# Mutating a helical minibinder against a bacterial PAS domain

A phenylalanine, set among valines and isoleucines on the target's strands, is the landmark of this site. The target is a bacterial PAS domain protein, and the binder has 64 residues in three helices. All structures and binding effects are computed from models rather than measured.

Target: MVVVNEDMIITLVNPAFCAMFKTTKDQLLYKHARDLLGNVKNFQMAWEQNRVFKSREKQYPKYDLYVRKVIFPIKDEGLLVACIMVDLSHEWHQRNEMPRIKREIIEQVNEVVNKKMHVAQQIAGLLGETTAETKVSLLKLREMLEQETM

Starting binder: MPRRLSERSVRRILVRAWKLGQEEFGFSPSFRESYTDVVIEVVRDYGPEFAREVLREVVEDARQ

This is the structural model for those sequences.
């Protein structure tokens, strides 16, 4: 995920975004989004029109990326624009030969493993406030919250 | 010099990102991982208590 301000300056990035573009937070934060992404017209339009832009697909050949993105404004002390990008490159390469049923089975197995009795212990770890346990506990808490919103 | 986003801005970003990301990507593993990475950054930069508050709001908003 990436967030920009009215000047198209990056104000927030996460590790997943940095990994897709093969760079670091320090190289992106507080720099112009154009320096990485080139054309930022969709961000400027979302900012100017205060509108959500969905199902935007783009290729970044320099990074061997094909992504789908959602671009949305956030009104607060000023107008911010956030973008969520999901990497589709691997899914495009595997789509011809992999049955949809196999993918669903893998996802169901992962859900069962994540629902194991460790959930209560992981929540207790989150409340324990250690840095390493916090990461693991937040990942498990997120998966639980996603299952409940189904 | 306040170059980092305010807590209010971060809260609104995370709540809306979950809703719009779910609508667009569903339960894609890539989306789940990206969102979790943002939450982990928020824990580091704003503390775990704030992050828990935001996640509670995300769940409550998603149920409406």

Initially, the binder's first helix lies across target Val70, Phe72 and Ile74, and its second meets target Asn14 and Lys25. Each step mutates the template, the best design so far, and is compared with it.

## L5P and R16E

With L5P and R16E, predicted affinity is higher, and both enter the template. Binder Pro5 keeps leucine's contacts with target Thr11 and Leu12 and adds Leu80. Binder Glu16 still touches target Phe72 and Ile74, without arginine's hydrogen bond to the Pro73 backbone. Proline may stiffen the loop against a largely nonpolar patch, but the pose shifts and neither mutation is isolated.

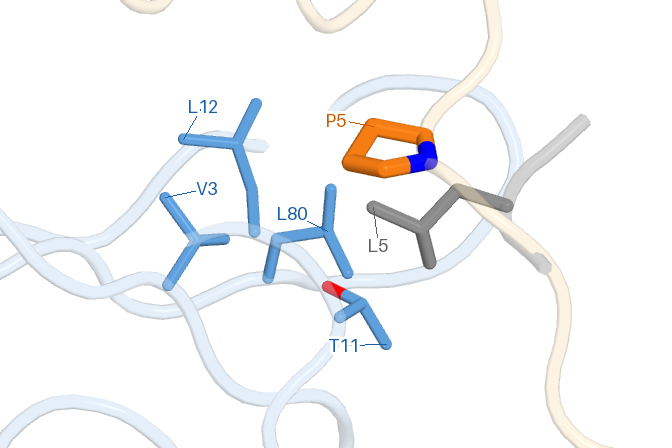
L5P beside target Thr11, Leu12 and Leu80, with the old side chain gray, the new one orange and target residues blue. Each close-up shows one of several predicted models, with close polar atoms joined by dashes; the description keeps to bonds found in a majority of the models.

## A17L and R63G

The A17L and R63G variant ranks much lower and has no reliable binding pose. In the template, binder Ala17 grazes target Met1, Phe72 and Ile84, while binder Arg63 has no consistent partner. Leucine may crowd the interface, or glycine may weaken the third helix.

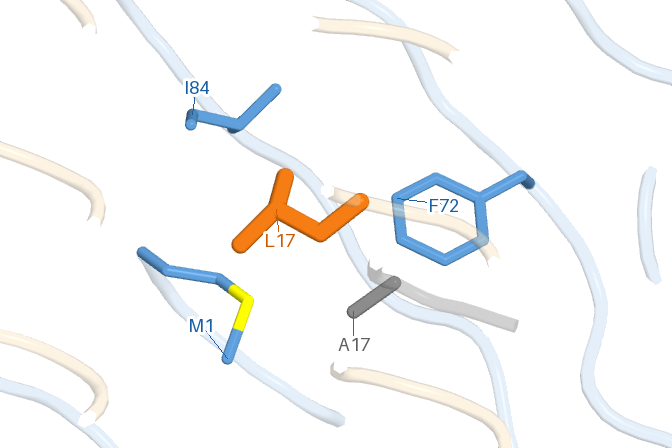
A17L beside target Met1, Phe72 and Ile84.

## V10L and E24H

V10L with E24H lowers predicted affinity. Binder Leu10 gains contact with target Leu12. Binder His24 stays against target Arg68 and Val70 but lacks glutamate's hydrogen bonds to Ser55, a loss that plausibly outweighs the added packing.

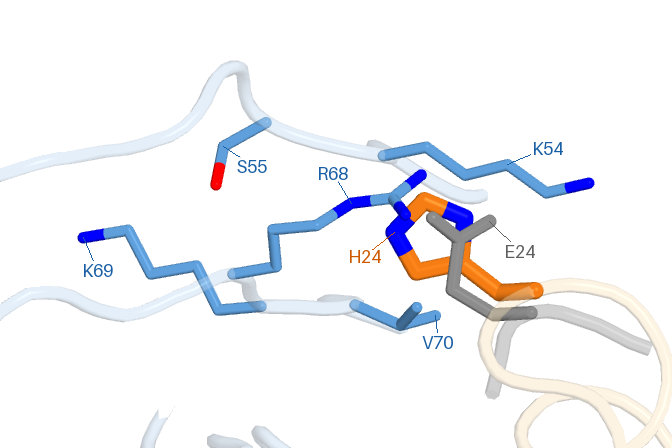
E24H beside target Ser55, Arg68 and Val70.

## R3G, S34D and D37S

Predicted affinity is much higher with R3G, S34D and D37S, and all three are carried forward. Binder Asp34 retains serine's hydrogen bonds to target Asn14 and adds packing and a hydrogen bond at Met1, whose backbone may suit a carboxylate. Binder Ser37 keeps the hydrogen bond to the target's Ala16 backbone but loses Pro15 and a salt bridge to Lys116. Binder position 3 remains peripheral. The individual contributions are unresolved.

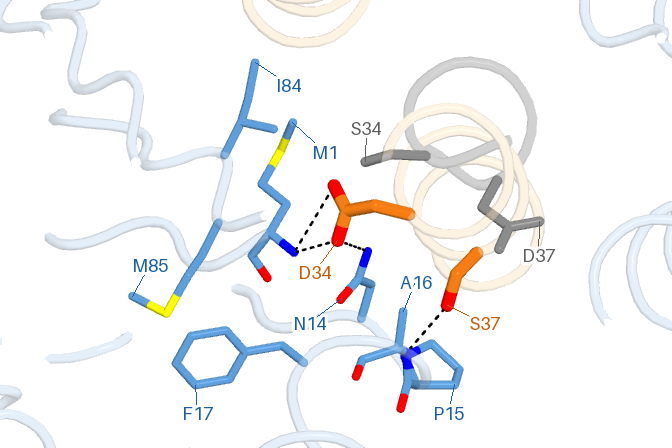
S34D and D37S beside target Met1, Asn14 and Ala16.

## G3A, I13R and S28M

Combining G3A, I13R and S28M ranks far lower, leaving the pose uncertain. Binder Gly3 and Ser28 hardly reach the target, whereas binder Ile13 rests on target Met1, Val3 and Ile74. A charge in that nonpolar patch is the likeliest cause.

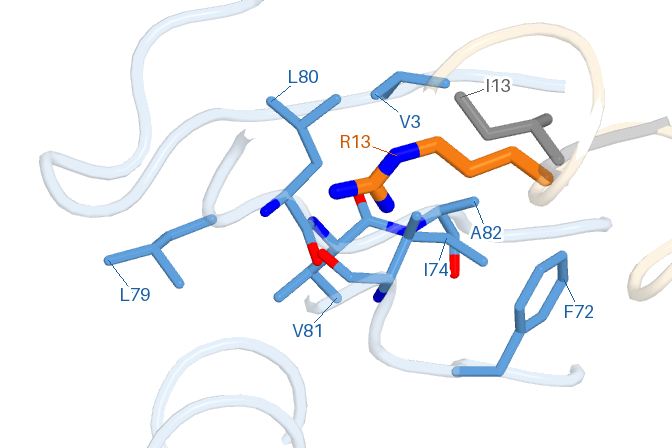
I13R, overlaid on the template's pose, near target Val3, Phe72 and Ile74.

## G3M and F31Y

G3M and F31Y leave predicted affinity about unchanged, so the template stays. Binder Met3 is as peripheral as glycine. Binder Tyr31 keeps phenylalanine's contact with target Ile84 and adds Val86, but the shifted pose separates binder Ala17 from target Phe72 and Ile84, perhaps cancelling the gain.

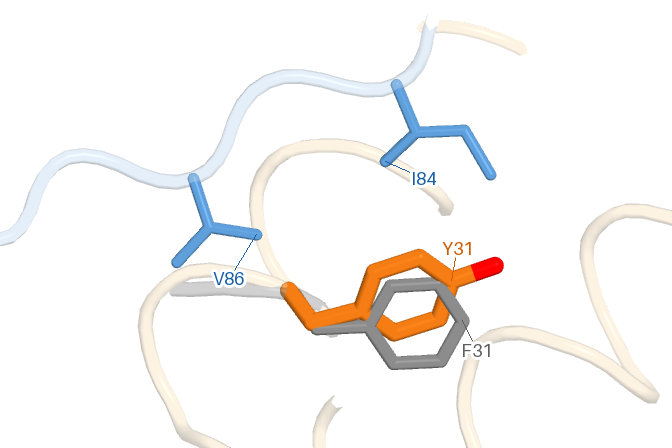
F31Y beside target Ile84 and Val86, with the old binder overlaid on the new pose.

## Y35H and E41K

Y35H with E41K gives much lower predicted affinity and no dependable pose. Binder Tyr35 has no regular target contact, while binder Glu41 forms a salt bridge with target Lys25. Reversing that charge probably replaces attraction with repulsion, although histidine could also disturb the fold.

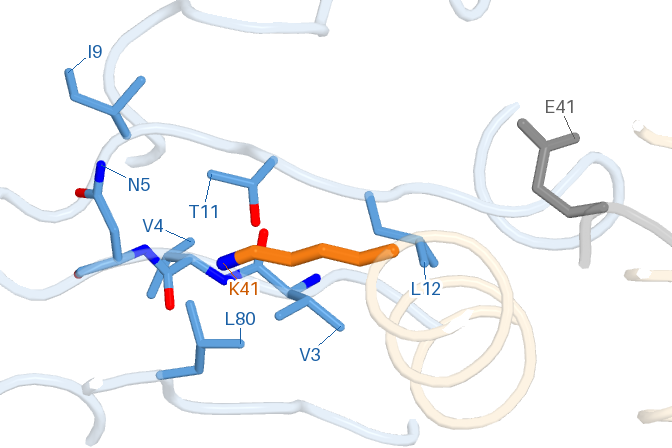
E41K, overlaid on the template's pose, near target Val3, Thr11 and Leu12.

## P5N, S9E and T36F

The design carrying P5N, S9E and T36F ranks far lower and cannot be placed reliably. Asparagine is a poor match for binder Pro5's packing on target Leu12 and Leu80. Glutamate replaces a binder serine that skirts target Glu77 and Leu80, and phenylalanine adds bulk where threonine had no stable contact. Any could contribute.

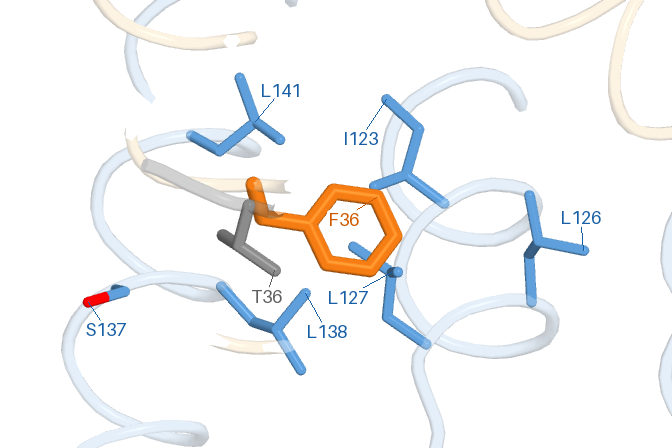
T36F, overlaid on the template's pose, near target Ile123, Leu127 and Leu141.

## R12P and A51E

Predicted affinity falls steeply with R12P and A51E, and no convincing pose emerges. Binder Arg12 lies against target Ile74, while binder Ala51 has no lasting target contact. Proline cannot donate a backbone hydrogen bond and may distort the first helix.

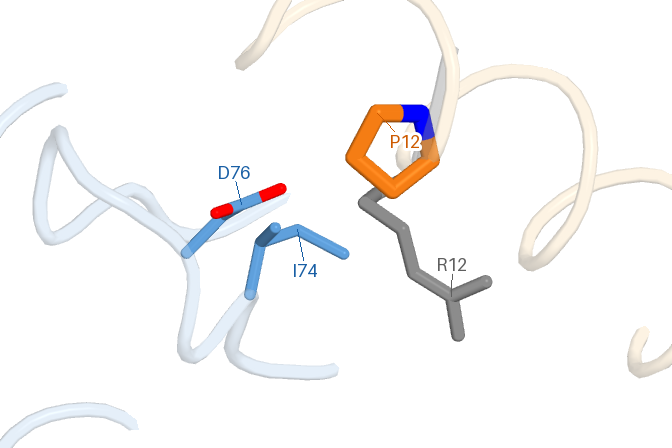
R12P beside target Ile74 and Asp76.

## R8E and F27V

R8E with F27V ranks about level with the template and is not retained. Binder Glu8 exchanges arginine's salt bridge to target Asp76 for a like-charge approach, while binder Val27 gains contact with target Glu148. Either the bridge matters little or the changes offset each other.

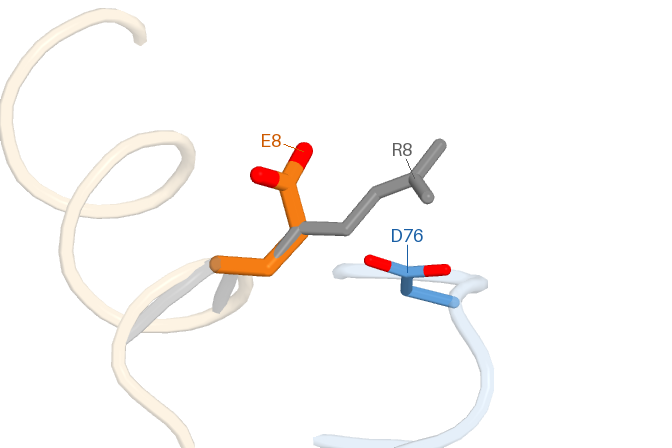
R8E beside target Asp76, with the old binder overlaid on the new pose.

## A17L and A51G

A17L paired with A51G makes predicted affinity much lower. Binder Leu17 adds target Met1 to alanine's contacts with Phe72 and Ile84. The pose shifts, however, separating binder Leu20 from target Val52 and binder Glu23 from target Lys54. Leucine may wedge the helix away, consistent with its earlier result, although binder Gly51, which has no steady target contact, could loosen the fold.

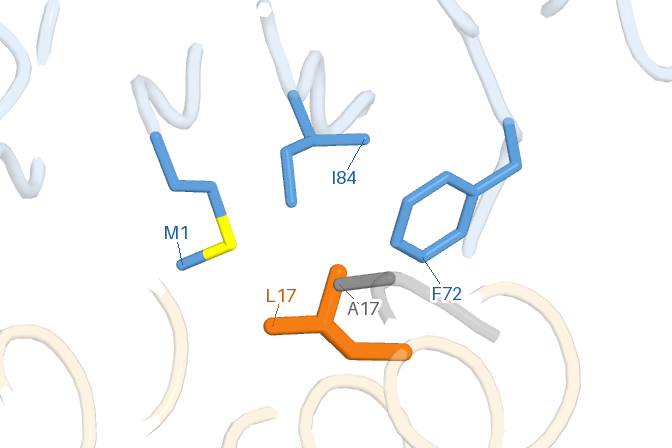
A17L beside target Met1, Phe72 and Ile84.

## G21A, S30G and D34S

Together, G21A, S30G and D34S rank far lower. Binder Gly30 loses serine's hydrogen bond to the target's Asp87 backbone. Binder Ser34 gives up target Met1, keeping a backbone hydrogen bond to Asn14 and touching Ile84. Binder Ala21 also presses on target Ile84, which binder Phe25 leaves as the pose shifts. Both lost hydrogen bonds and crowding are plausible causes.

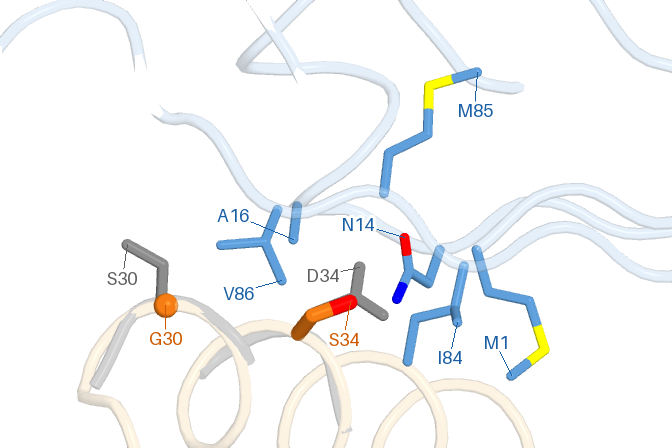
D34S and S30G near target Met1, Asn14 and Val86, with the old binder overlaid on the new pose.

## A17V and V43M

With A17V and V43M, predicted affinity is much lower and the pose is unresolved. Binder Val43 has no persistent target contact, while binder Ala17 sits against target Phe72 and Ile84. Valine, like leucine, may be too large here, though neither is tested alone.

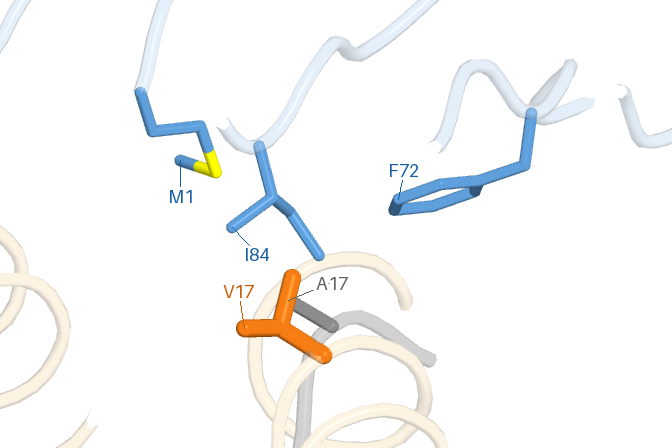
A17V beside target Met1, Phe72 and Ile84.

## G21L and F25E

G21L with F25E ranks much lower, without a trustworthy pose. In the template, binder Phe25 covers target Arg68, Val70, Ile84 and Val86, and binder Gly21 lies just off Ile84. Glutamate probably suits this mostly hydrophobic surface poorly, and leucine may not fit.

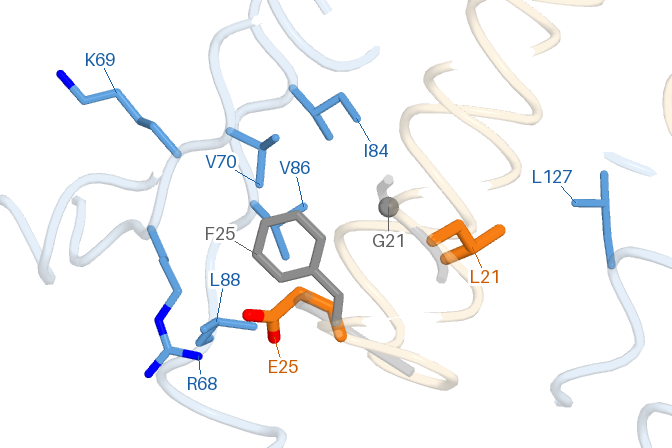
F25E and G21L, overlaid on the template's pose, near target Val70, Ile84 and Val86.

## S9A and V38T

S9A and V38T raise predicted affinity, and both join the template. Binder Thr38 keeps valine's contact with target Met1 and hydrogen-bonds to Asn14, which valine only packed against. Binder Ala9 merely brushes target Ile74 and Leu80, and the pose shifts. Threonine's hydroxyl and alanine's helix preference could each help.

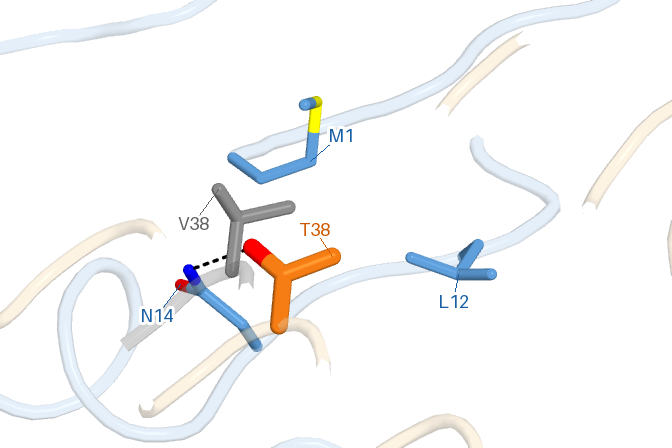
V38T beside target Met1, Leu12 and Asn14.

## G3S and L55Y

Predicted affinity barely changes with G3S and L55Y, and neither is kept. Binder Ser3 stays marginal near target Thr11 and Tyr30. As the pose shifts, binder Tyr55 touches target Leu141 in place of leucine's partner, Ile123, apparently an even hydrophobic exchange.

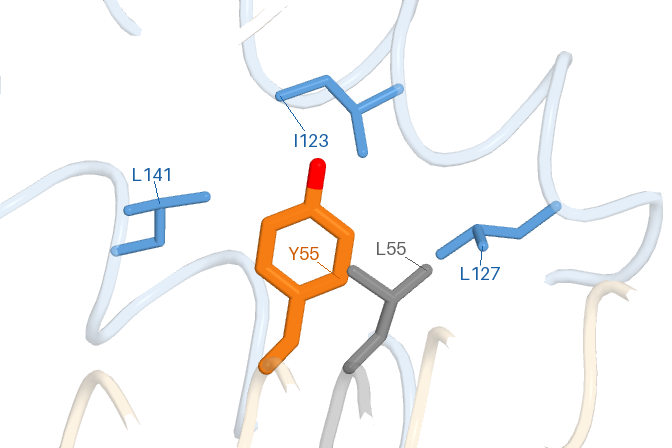
L55Y beside target Ile123, Leu127 and Leu141.

## L20S and E41Y

The L20S and E41Y variant ranks lower. Binder Ser20 scarcely reaches target Val52, Val70 and Phe72, which leucine covered. Binder Tyr41 still touches target Leu12 and Lys25 but cannot form glutamate's salt bridge. The pose shifts, and either loss could explain the decline.

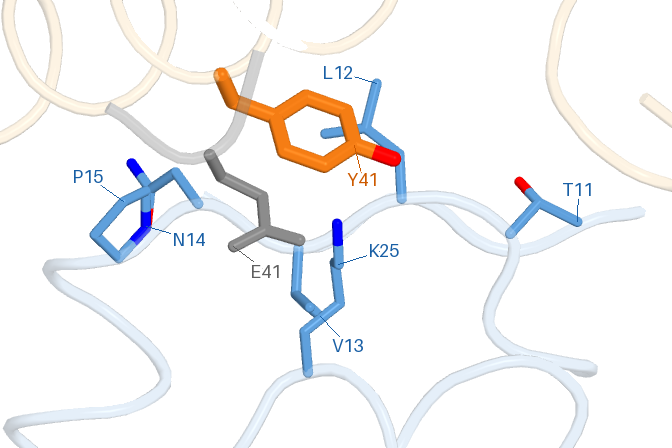
E41Y beside target Leu12, Asn14 and Lys25.

## P5N and R32P

P5N with R32P brings much lower predicted affinity and a shifted pose. Binder Asn5 hydrogen-bonds to target Thr11 but loses proline's packing on Thr11, Leu12 and Leu80. Binder Pro32 just grazes target Gln122, where arginine had no steady contact. Lost packing fits both P5N results, but proline may also bend the second helix.

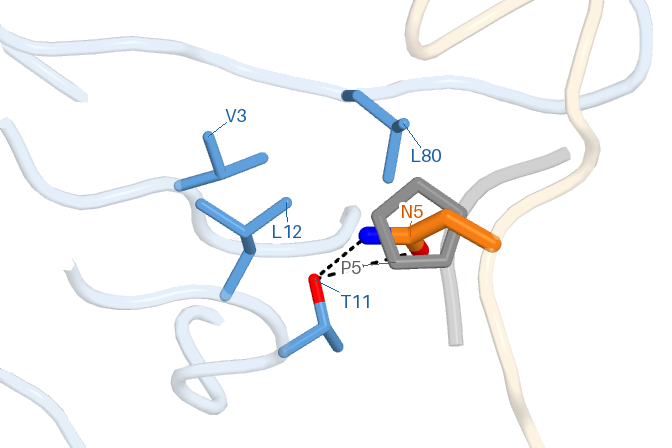
P5N beside target Thr11, Leu12 and Leu80.

## S6Q, S30F and R44V

S6Q, S30F and R44V together rank far lower and yield no credible pose. Binder Ser6 and Arg44 lack stable target contacts, and binder Ser30 only skims target Val86 and Asp87. Phenylalanine may be too bulky there, but the contacts do not settle the cause.

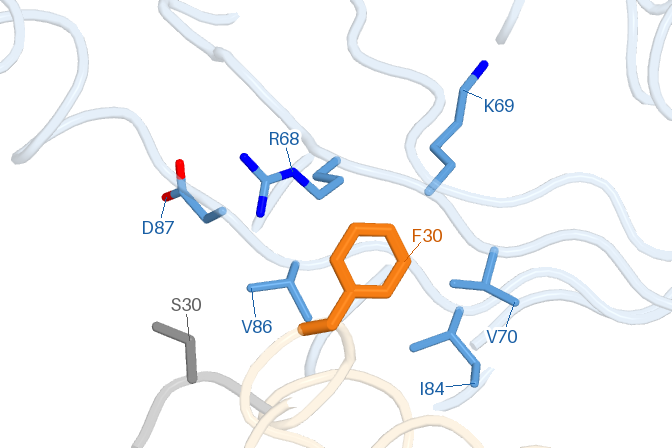
S30F, overlaid on the template's pose, near target Ile84, Val86 and Asp87.

## What the predictions favor

The best design carries R3G, L5P, S9A, R16E, S34D, D37S and V38T. Its predicted affinity is much higher than the starting binder's, and its interface is modelled with confidence.

Final binder: MPGRPSERAVRRILVEAWKLGQEEFGFSPSFREDYTSTVIEVVRDYGPEFAREVLREVVEDARQ

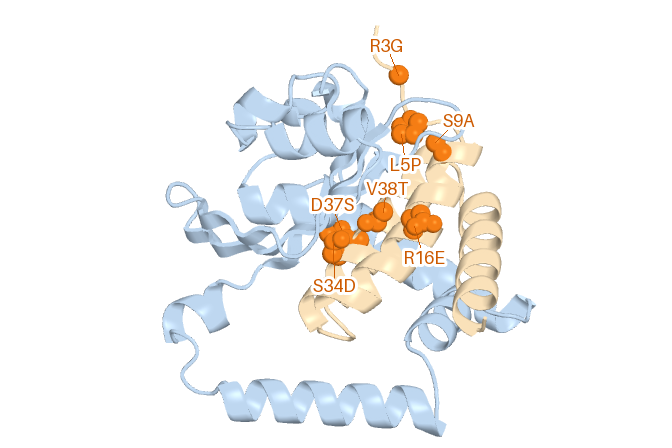
The final complex, with the target pale blue, the binder pale orange and side chains that differ from the start as orange spheres.

Because mutations come in groups, positional preferences remain inferences. The predictions favor nonpolar binder side chains along the target's strands: Pro5 on Leu12 and Leu80, Ile13 on Val3 and Ile74, Leu20 on Val70 and Phe72, and Phe25 on Ile84 and Val86. Between them, binder Ala17 and Gly21 appear to need to stay small.

Around this core, the models favor matched polar groups: binder Asp34, Ser37 and Thr38 hydrogen-bonding to target Met1, Asn14 and Ala16, binder Glu24 bonding to target Ser55, and binder Glu41 pairing with target Lys25. Binder positions 3, 8, 27, 31 and 55 seem more tolerant.

The predictions argue against polar or charged replacements in the hydrophobic core, extra bulk at binder positions 17, 21 and 30, loss of the acid facing target Lys25, and new prolines or glycines within the binder's helices.